# Residue edits in a minibinder against a Pseudovibrio BLUF domain-containing protein

The starting design is a 65-residue minibinder that rests its second and third helices against a largely helical surface of a BLUF domain-containing protein from Pseudovibrio.

Target sequence: MAVSQLCYRSRIHWPALKHDLEAEMDLTLTRIRRINSRVGVTGALILTDTHIFQLLEGPWTAVKHTFECVLQDRRHSHLTVVHNSAHDHQLFCGAWMQFFDLRKDEIRPSQLTHHLAGAEERLHRDEIMDLFYLLSLTLSEGRITQRVSLM

Starting binder sequence: MFEKLKKEFLKEFKKAFKKYGEKDPFEFIYNATRNFRKYLKSKGVGYSDEEIYEAMKEMYKIVKQ

Modelled complex:
């Protein structure tokens, strides 16, 4: 059964958030997770110092619904769809919106963080999708045998 | 066709694993995946993300044996 996969990049545009980005991100994640749980969408969000990358997975009508809500959100700008395709399986099944805060040293692969700094606008589709793939492997390390599959 | 290309790339995958694979496995897999895409592009072919990621998992299992 095909699953729609939609990936996009946007620039953070939260002038009021420059004082309290953590609180606004928590509110955003709570809202997106609630929407996704009602319509059957899973996905992930990657936060850098300047950009948001988002991956939505699920039936197309549900993915489209979440995406249209995201398009109306004025807290980001310069939204670019980088990937939109049917897919045989989900990278983030079981997660309404998995959050990866790459601004935090403790939870990020150091090489990837240094590679991304200042390059977010220049990443191509494949680079962004491969980043989500890699991060999905780090999540499964403690829940499933995907670490063993990686190894 | 894809099986032949995977077999050919596995030779380079093994060489890279000897140099980099134990120190940072996640970085290795990320770079190997990007290099496999470049290899496929150089052959004028394209495959789905699923096929590429499954190939990477297969190759990784081989070198970890």
């Amino acid at each position: 059964m095909a699953v729609s996969q939609l990936c996009y990049r946007s620039r953070i545009h939260w002038p009021a958030l420059k004082h309290d980005l953590e609180a606004e991100m928590d509110l955003t994640l709570t809202r997106i997770r609630r929407i996704n749980s009602r319509v059957g969408v899973t996905g992930a969000l990657i936060l850098t110092d300047t950009h948001i990358f988002q991956l939505l997975e699920g039936p197309w009508t549900a993915v489209k619904h979440t995406f249209e809500c995201v398009l109306q959100d004025r807290r980001h700008s310069h939204l670019t769809v980088v990937h939109n395709s049917a897919h045989d399986h989900q990278l983030f099944c079981g997660a309404w919106m998995q959050f990866f805060d790459l601004r935090k040293d403790e939870i990020r692969p150091s090489q990837l963080t240094h590679h991304l700094a200042g390059a977010e606008e220049r990443l191509h589709r494949d680079e962004i999708m491969d980043l989500f793939y890699l991060l999905s492997l780090t999540l499964s390390e403690g829940r499933i045998t995907q670490r063993v599959s990686l190894m | 066709m894809f099986e032949k290309l995977k077999k050919e790339f596995l030779k380079e995958f093994k060489k890279a694993f000897k140099k980099y694979g134990e120190k940072d496995p996640f970085e290795f897999i990320y770079n190997a995946t990007r290099n496999f895409r470049k290899y496929l592009k150089s052959k004028g072919v394209g495959y789905s993300d699923e096929e590429i990621y499954e190939a990477m998992k297969e190759m990784y299992k081989i070198v970890k044996q």

On binder helix 2, Phe26 and Tyr30 cover a mostly nonpolar patch around target Leu112 and Leu134, while Arg37 forms salt bridges with target Asp126 and Asp130. On helix 3, Asp49 pairs with target Arg125, Glu50 hydrogen-bonds to target His87, and Tyr53 lies against target Asp130 and Tyr133.

All structures and effects described here come from computation, not from experiment. Each round edits the working design, the best binder so far, and is judged against it.

## Round 1: Glu50Arg and Lys64Gln

Binder Glu50 hydrogen-bonds to target His87 and the backbone of Asp88 and touches His89, whereas Lys64 has no steady partner. With both replaced, predicted affinity decreases and the edits are dropped. The variant cannot be placed reliably on the target. Arginine may suit the histidine-lined site poorly, but this round does not separate the two edits.

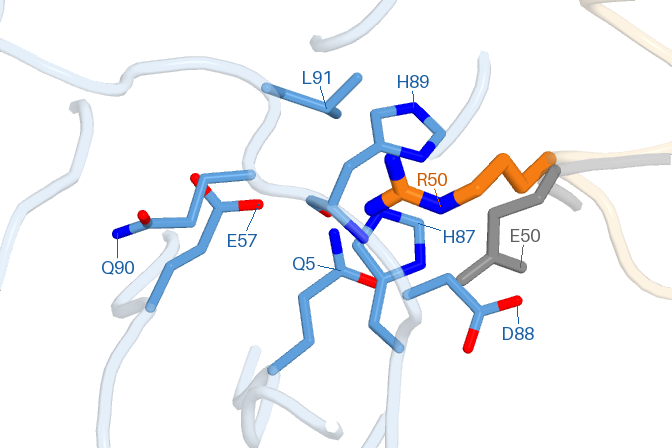
Glu50Arg laid onto the earlier pose near target His87, Asp88 and His89, with the old side chain gray, the new one orange and target residues blue. Each close-up shows one of several predicted models, with close polar atoms joined by dashes; some don't hold up in repeat predictions, and the text doesn't count them.

## Round 2: Arg37Asn

Binder Arg37 bridges the carboxylates of target Asp126 and Asp130. The asparagine variant is a poorer predicted binder and is not kept. No dependable binding mode emerges, probably because a short, neutral amide offers neither the reach nor the charge to engage this acidic pair.

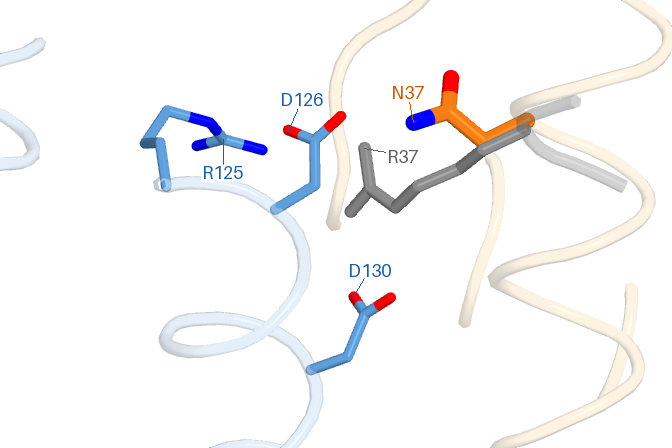
Arg37Asn laid onto the earlier pose, with target Arg125, Asp126 and Asp130.

## Round 3: Asp49Glu and Lys64Arg

Both edits preserve charge on helix 3, where Asp49 forms a salt bridge with target Arg125 and Lys64 makes no lasting contact. The pair is predicted to be harmful and is discarded. The binder's position becomes uncertain. The longer glutamate might fit badly between target Arg125 and Asp126, though no contacts are available to confirm this.

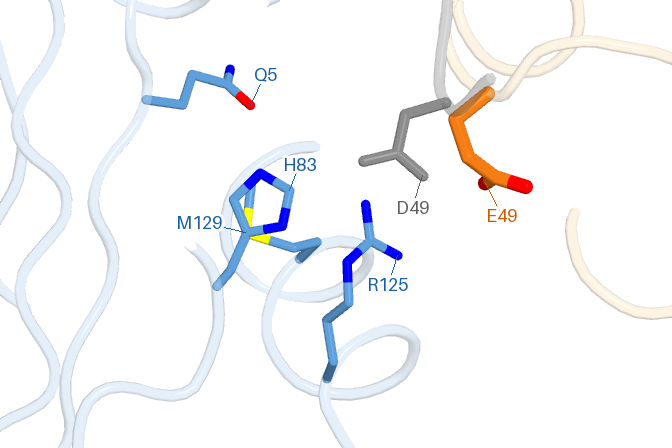
Asp49Glu with target His83, Arg125 and Met129.

## Round 4: Tyr30Leu, Arg37Met and Lys57Glu

Binder Tyr30 rests on target Leu112, Asp130 and Leu134, Arg37 holds the target's aspartate pair, and Lys57 grazes target Tyr133. The variant underperforms in silico and is set aside. It has no well-defined pose. Losing the charge at position 37 could suffice, as round 2 suggests, so the cost of the other edits is unknown.

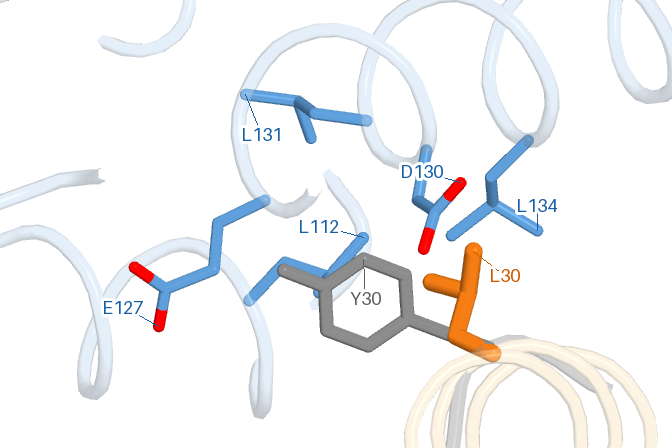
Tyr30Leu laid onto the earlier pose, with target Leu112, Asp130 and Leu134.

## Round 5: Phe26His, Arg37Ser and Tyr53Ile

Besides the salt-bridging Arg37, this round replaces Phe26, which contacts target Leu134 and Thr138, and Tyr53, which hydrogen-bonds to target Asp130 and the Met129 backbone. Predicted affinity falls, and the working design stands. The complex is left poorly defined, plausibly because target Asp130 loses polar partners while a more polar ring faces target Leu134.

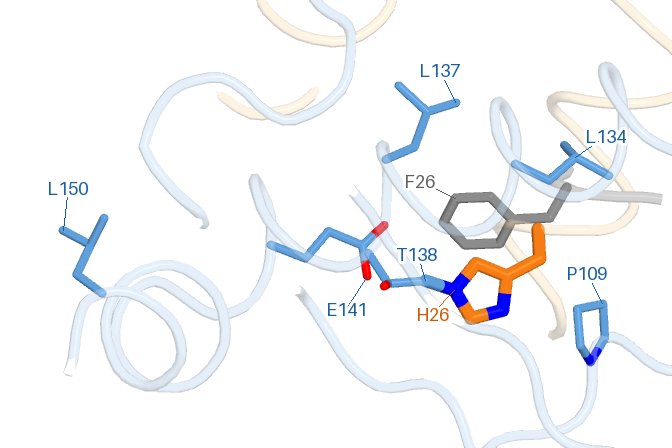
Phe26His with target Leu134, Leu137 and Thr138.

## Round 6: Thr33Arg

Thr33, on binder helix 2, only brushes target Asp130. Arginine here is predicted to be harmful and is not adopted. The variant finds no convincing placement. Although its charge complements the aspartate, a long side chain may be hard to fit so close to binder Arg37.

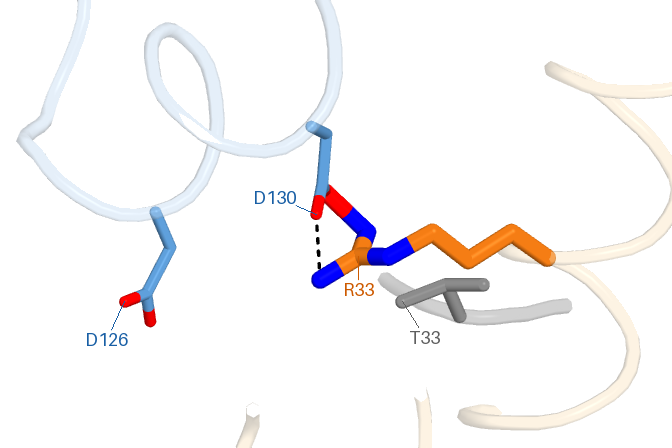
Thr33Arg with target Asp126 and Asp130.

## Round 7: Tyr30Lys and Asp49His

Binder Tyr30 covers target Leu112 and Leu134, and Asp49 pairs with target Arg125. Changing both gives a poorer predicted binder, which is rejected. Its orientation is unresolved. Either edit could be responsible, since one puts a charge beside leucines and the other removes the acid from a salt bridge.

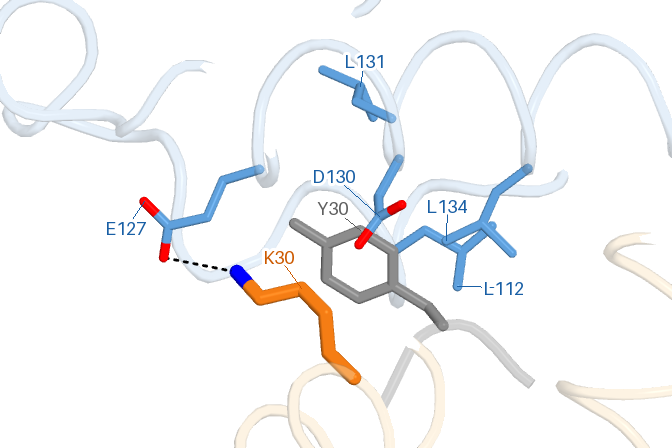
Tyr30Lys with target Leu112, Glu127, Asp130 and Leu134.

## Round 8: Phe26Met, Ile29Val and Arg37Glu

Along helix 2, Phe26 meets target Leu134 and Thr138, Ile29 skims target Tyr133, and Arg37 engages target Asp126 and Asp130. The combination lowers predicted affinity and is dropped. No trustworthy pose results. Repulsion between the new glutamate and the target's aspartates is a likely cause, and it would mask any effect of the two milder edits.

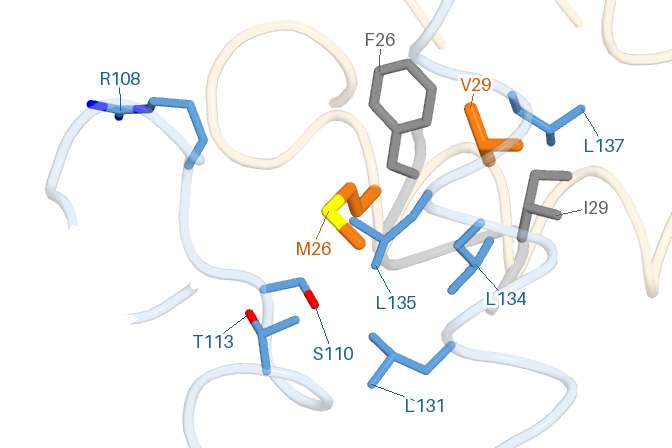
Phe26Met and Ile29Val with target Ser110, Leu131, Leu134 and Leu137.

## Round 9: Lys64Gln

Lys64, near the end of binder helix 3, has no stable contact with the target. With glutamine there, predicted affinity increases, and the variant becomes the working design.

Gln64 has no steady partner either, so local contacts do not explain the gain. Elsewhere, binder Asp24 now touches target Gln111, and binder Tyr30 hydrogen-bonds to the backbone of target Glu127. In hindsight, the result points to Glu50Arg as the damaging edit in round 1.

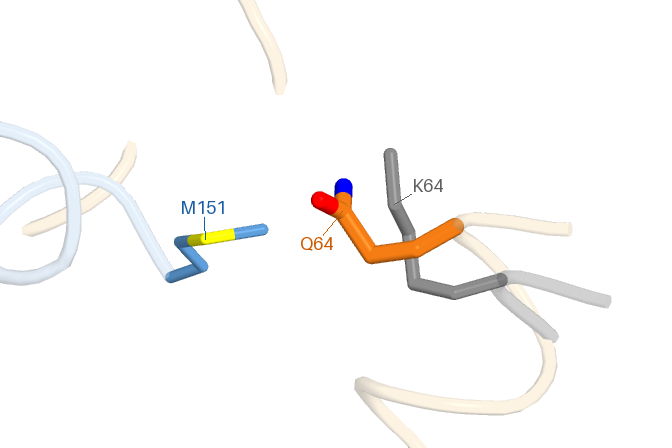
Lys64Gln with target Met151.

## Round 10: Phe26Tyr, Glu27Leu and Arg34Met

In the working design, Phe26 sits among target Pro109, Leu112, Leu134, Leu135 and Thr138. Binder Glu27 hydrogen-bonds to target His115, and Arg34 lightly touches target Glu127 and Asp130. The edited binder underperforms in silico and is not retained.

It adopts a different pose, with Tyr26 hydrogen-bonded to target Arg125 and Asp126, Leu27 against target His89 and Ile144, and Met34 on target Leu137. One reading is that the added hydroxyl is unwelcome in the nonpolar patch, though the loss of two charged residues may also matter.

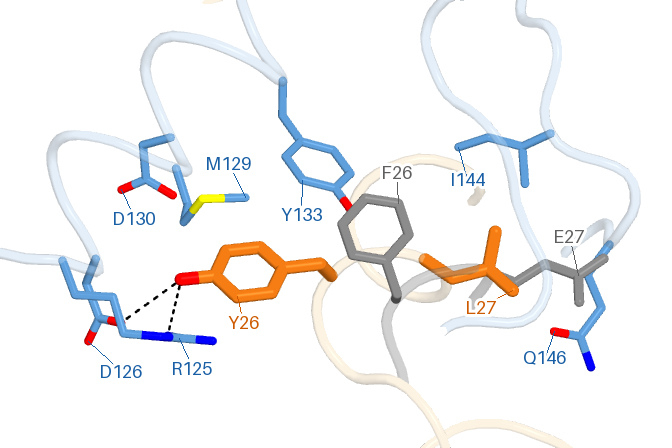
Phe26Tyr and Glu27Leu, with the old binder laid onto the new pose, near target Arg125, Asp126, Tyr133 and Ile144.

## Round 11: Phe26Met, Tyr30Trp and Tyr60Leu

Binder Phe26 and Tyr30 share the target's leucine patch, with Tyr30 also bonded to the target Glu127 backbone, while Tyr60 on helix 3 leans on target Leu150. The result is a better predicted binder, and all three edits are carried forward.

Met26 nestles against target Ile107, Ser110, Leu112 and Leu134. Trp30 spans target Leu112, Leu116, Glu127, Asp130 and Leu131, and Leu60 just reaches target Leu137. Binder Asp24 gains hydrogen bonds to target Ser110 and the Gln111 backbone. A flexible methionine beside a broad indole may fill the patch better, but no single edit can take the credit.

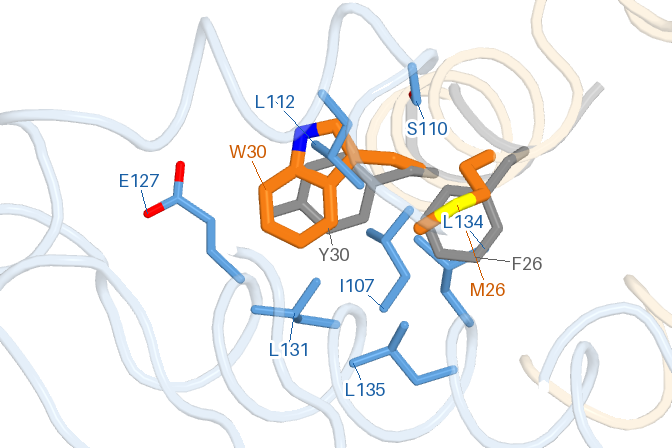
Tyr30Trp and Phe26Met with target Ile107, Leu112, Glu127, Leu131 and Leu134.

## Round 12: Thr33Asp

Binder Thr33 now sits directly against target Asp130. Predicted affinity decreases sharply with aspartate, so threonine stays. The variant lacks a credible pose, most likely because two carboxylates are forced together. As arginine also fared poorly, this position appears to prefer a small, uncharged side chain.

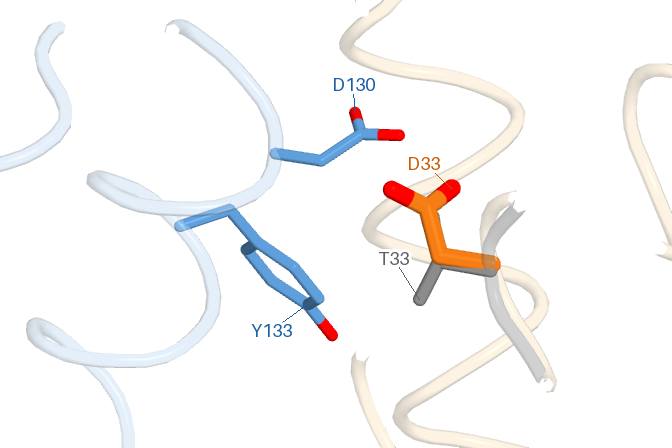
Thr33Asp laid onto the earlier pose, with target Asp130 and Tyr133.

## Round 13: Ala32Gly and Lys61Glu

Neither Ala32 on helix 2 nor Lys61 on helix 3 contacts the target consistently. The variant outperforms the working design in silico and replaces it. Gly32 still has no partner, and Glu61 only grazes target Arg143. An acid may suit that arginine's surroundings better than a lysine does, but so faint a contact hardly explains the gain.

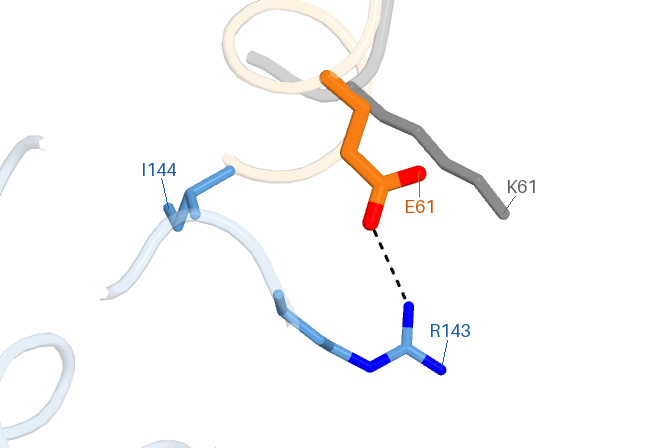
Lys61Glu with target Arg143 and Ile144.

## Round 14: Glu27Gln, Arg34Lys and Asp49Asn

Binder Glu27 touches target Gln111 and hydrogen-bonds to His115, Arg34 lies at the fringe of target Glu127 and Asp130, and Asp49 pairs with target Arg125. Together the edits are predicted to be harmful, and none is kept.

Gln27 bonds instead to the target Leu112 backbone, and Lys34 gains a salt bridge with target Glu127, but Asn49 makes only glancing contacts. Binder Trp30 also loses target Leu116 and its hydrogen bond to the Glu127 backbone. These losses, including the Arg125 salt bridge, seem to outweigh the new bonds.

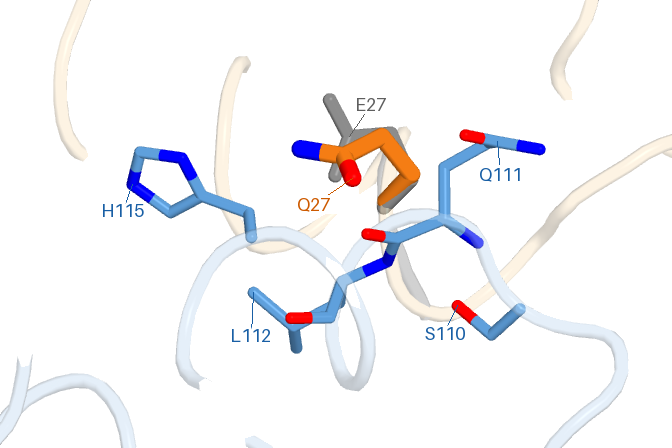
Glu27Gln with target Gln111, Leu112 and His115.

## Round 15: Lys23Leu, Asp24Asn and Tyr53Val

In the binder loop before helix 2, Lys23 has no regular partner and Asp24 bonds to target Ser110 and the Gln111 backbone. Binder Tyr53 hydrogen-bonds to target Met129 and Asp130 and lies on Tyr133. This variant is a far poorer predicted binder and is discarded. Its placement is uncertain. Valine probably cannot cover the surface that the ring did, and the loop edits may add to the loss.

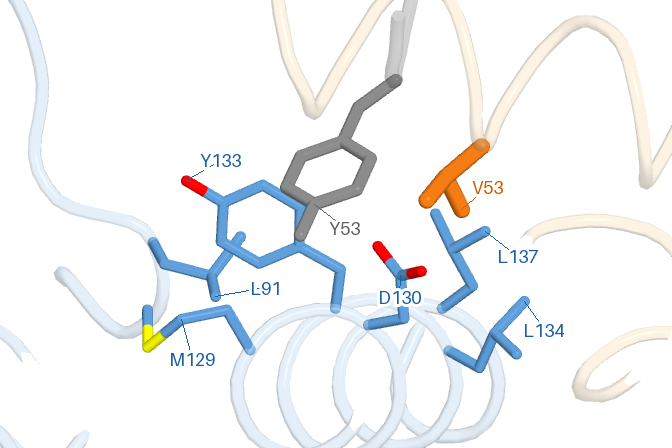
Tyr53Val with target Met129, Asp130 and Tyr133.

## Round 16: Glu22Asp, Glu27Lys and Arg37Asn

Binder Glu22 forms a loop salt bridge with target Arg147, Glu27 bonds to target His115, and Arg37 holds the target's aspartates. Predicted affinity drops steeply, leaving the working design unchanged. No clear binding mode remains. Arg37Asn was already unfavorable alone, and shortening one acid while reversing the charge of another may compound the damage.

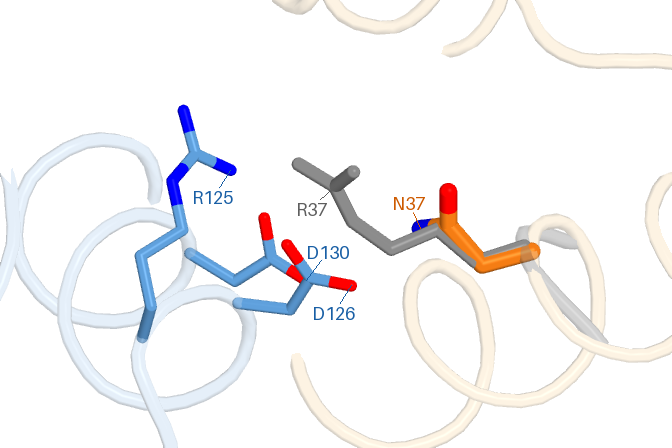
Arg37Asn laid onto the earlier pose beside target Arg125, Asp126 and Asp130.

## Round 17: Glu22Trp, Thr33Arg and Arg37Asn

Binder Glu22 pairs with target Arg147, while Thr33 and Arg37 both meet target Asp130. The variant underperforms by a wide margin in silico and is rejected. It cannot be positioned with confidence. An arginine one helical turn earlier apparently does not substitute for Arg37, although losing the acid at position 22 clouds that comparison.

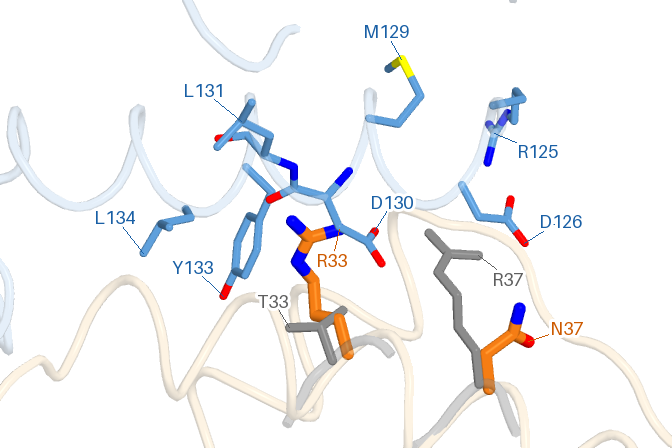
Arg37Asn and Thr33Arg laid onto the earlier pose, with target Asp126, Asp130 and Tyr133.

## Round 18: Trp30Phe, Tyr53Phe and Glu61Gly

Binder Trp30 contacts target Leu112, His115, Leu116, Glu127 and Asp130, Tyr53 bonds to target Met129 and Asp130, and Glu61 brushes target Arg143. The set is predicted to be harmless but brings no clear gain, so the working design is retained.

The pose shifts. Phe30 stays by target Leu112, Phe53 settles among target His89, Leu91, Tyr133 and Leu137, and Gly61 has no steady contact. Binder Arg34 gains a salt bridge with target Glu127. New contacts may offset the lost hydrogen bonds, suggesting that the rings matter more than their polar groups.

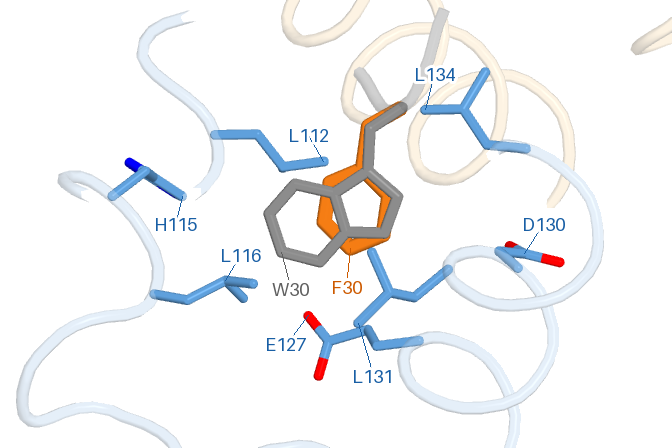
Trp30Phe with target Leu112, Leu116, Glu127, Asp130 and Leu131.

## The final design and what the target favors

The best design is the one from round 13, carrying Phe26Met, Tyr30Trp, Ala32Gly, Tyr60Leu, Lys61Glu and Lys64Gln. It is a far better predicted binder than the start, with a confidently modelled interface.

Final binder sequence: MFEKLKKEFLKEFKKAFKKYGEKDPMEFIWNGTRNFRKYLKSKGVGYSDEEIYEAMKEMLEIVQQ

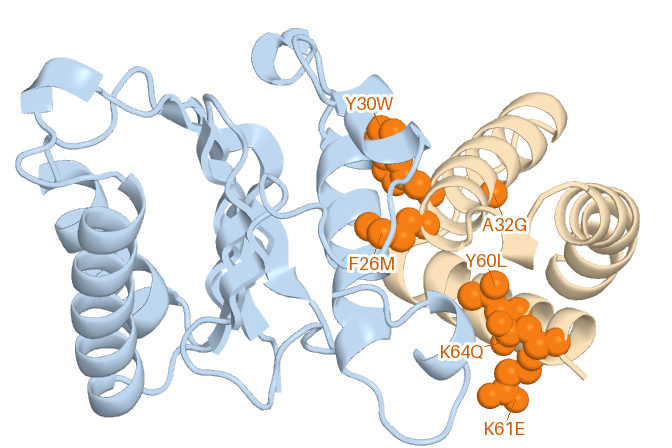
The whole final complex, with the target pale blue, the binder pale orange and side chains that differ from the start as orange spheres.

The predictions favor a binder whose helix 2 covers the target's leucine patch with nonpolar side chains: methionine at 26, isoleucine at 29 and an aromatic ring at 30. The same helix should face target Asp126 and Asp130 with arginine at 37 and a small, neutral residue at 33. These last two preferences have the most direct support, since both positions were edited alone.

On helix 3, the predictions favor aspartate at 49 opposite target Arg125, glutamate over arginine at 50, and an aromatic ring at 53 against target Tyr133. At the edges of the final interface, binder Glu22 pairs with target Arg147, Asp24 and Glu27 bond to target Ser110 and His115 respectively, and Leu60 and Gln64 rest on target Ile144, though the worth of each contact is not isolated.

The changes to avoid are removing Arg37 and placing either charge at position 33. On the weaker evidence of combined edits, the predictions also disfavor polar rings at 26, nonaromatic residues at 30 or 53, and replacements for Asp49.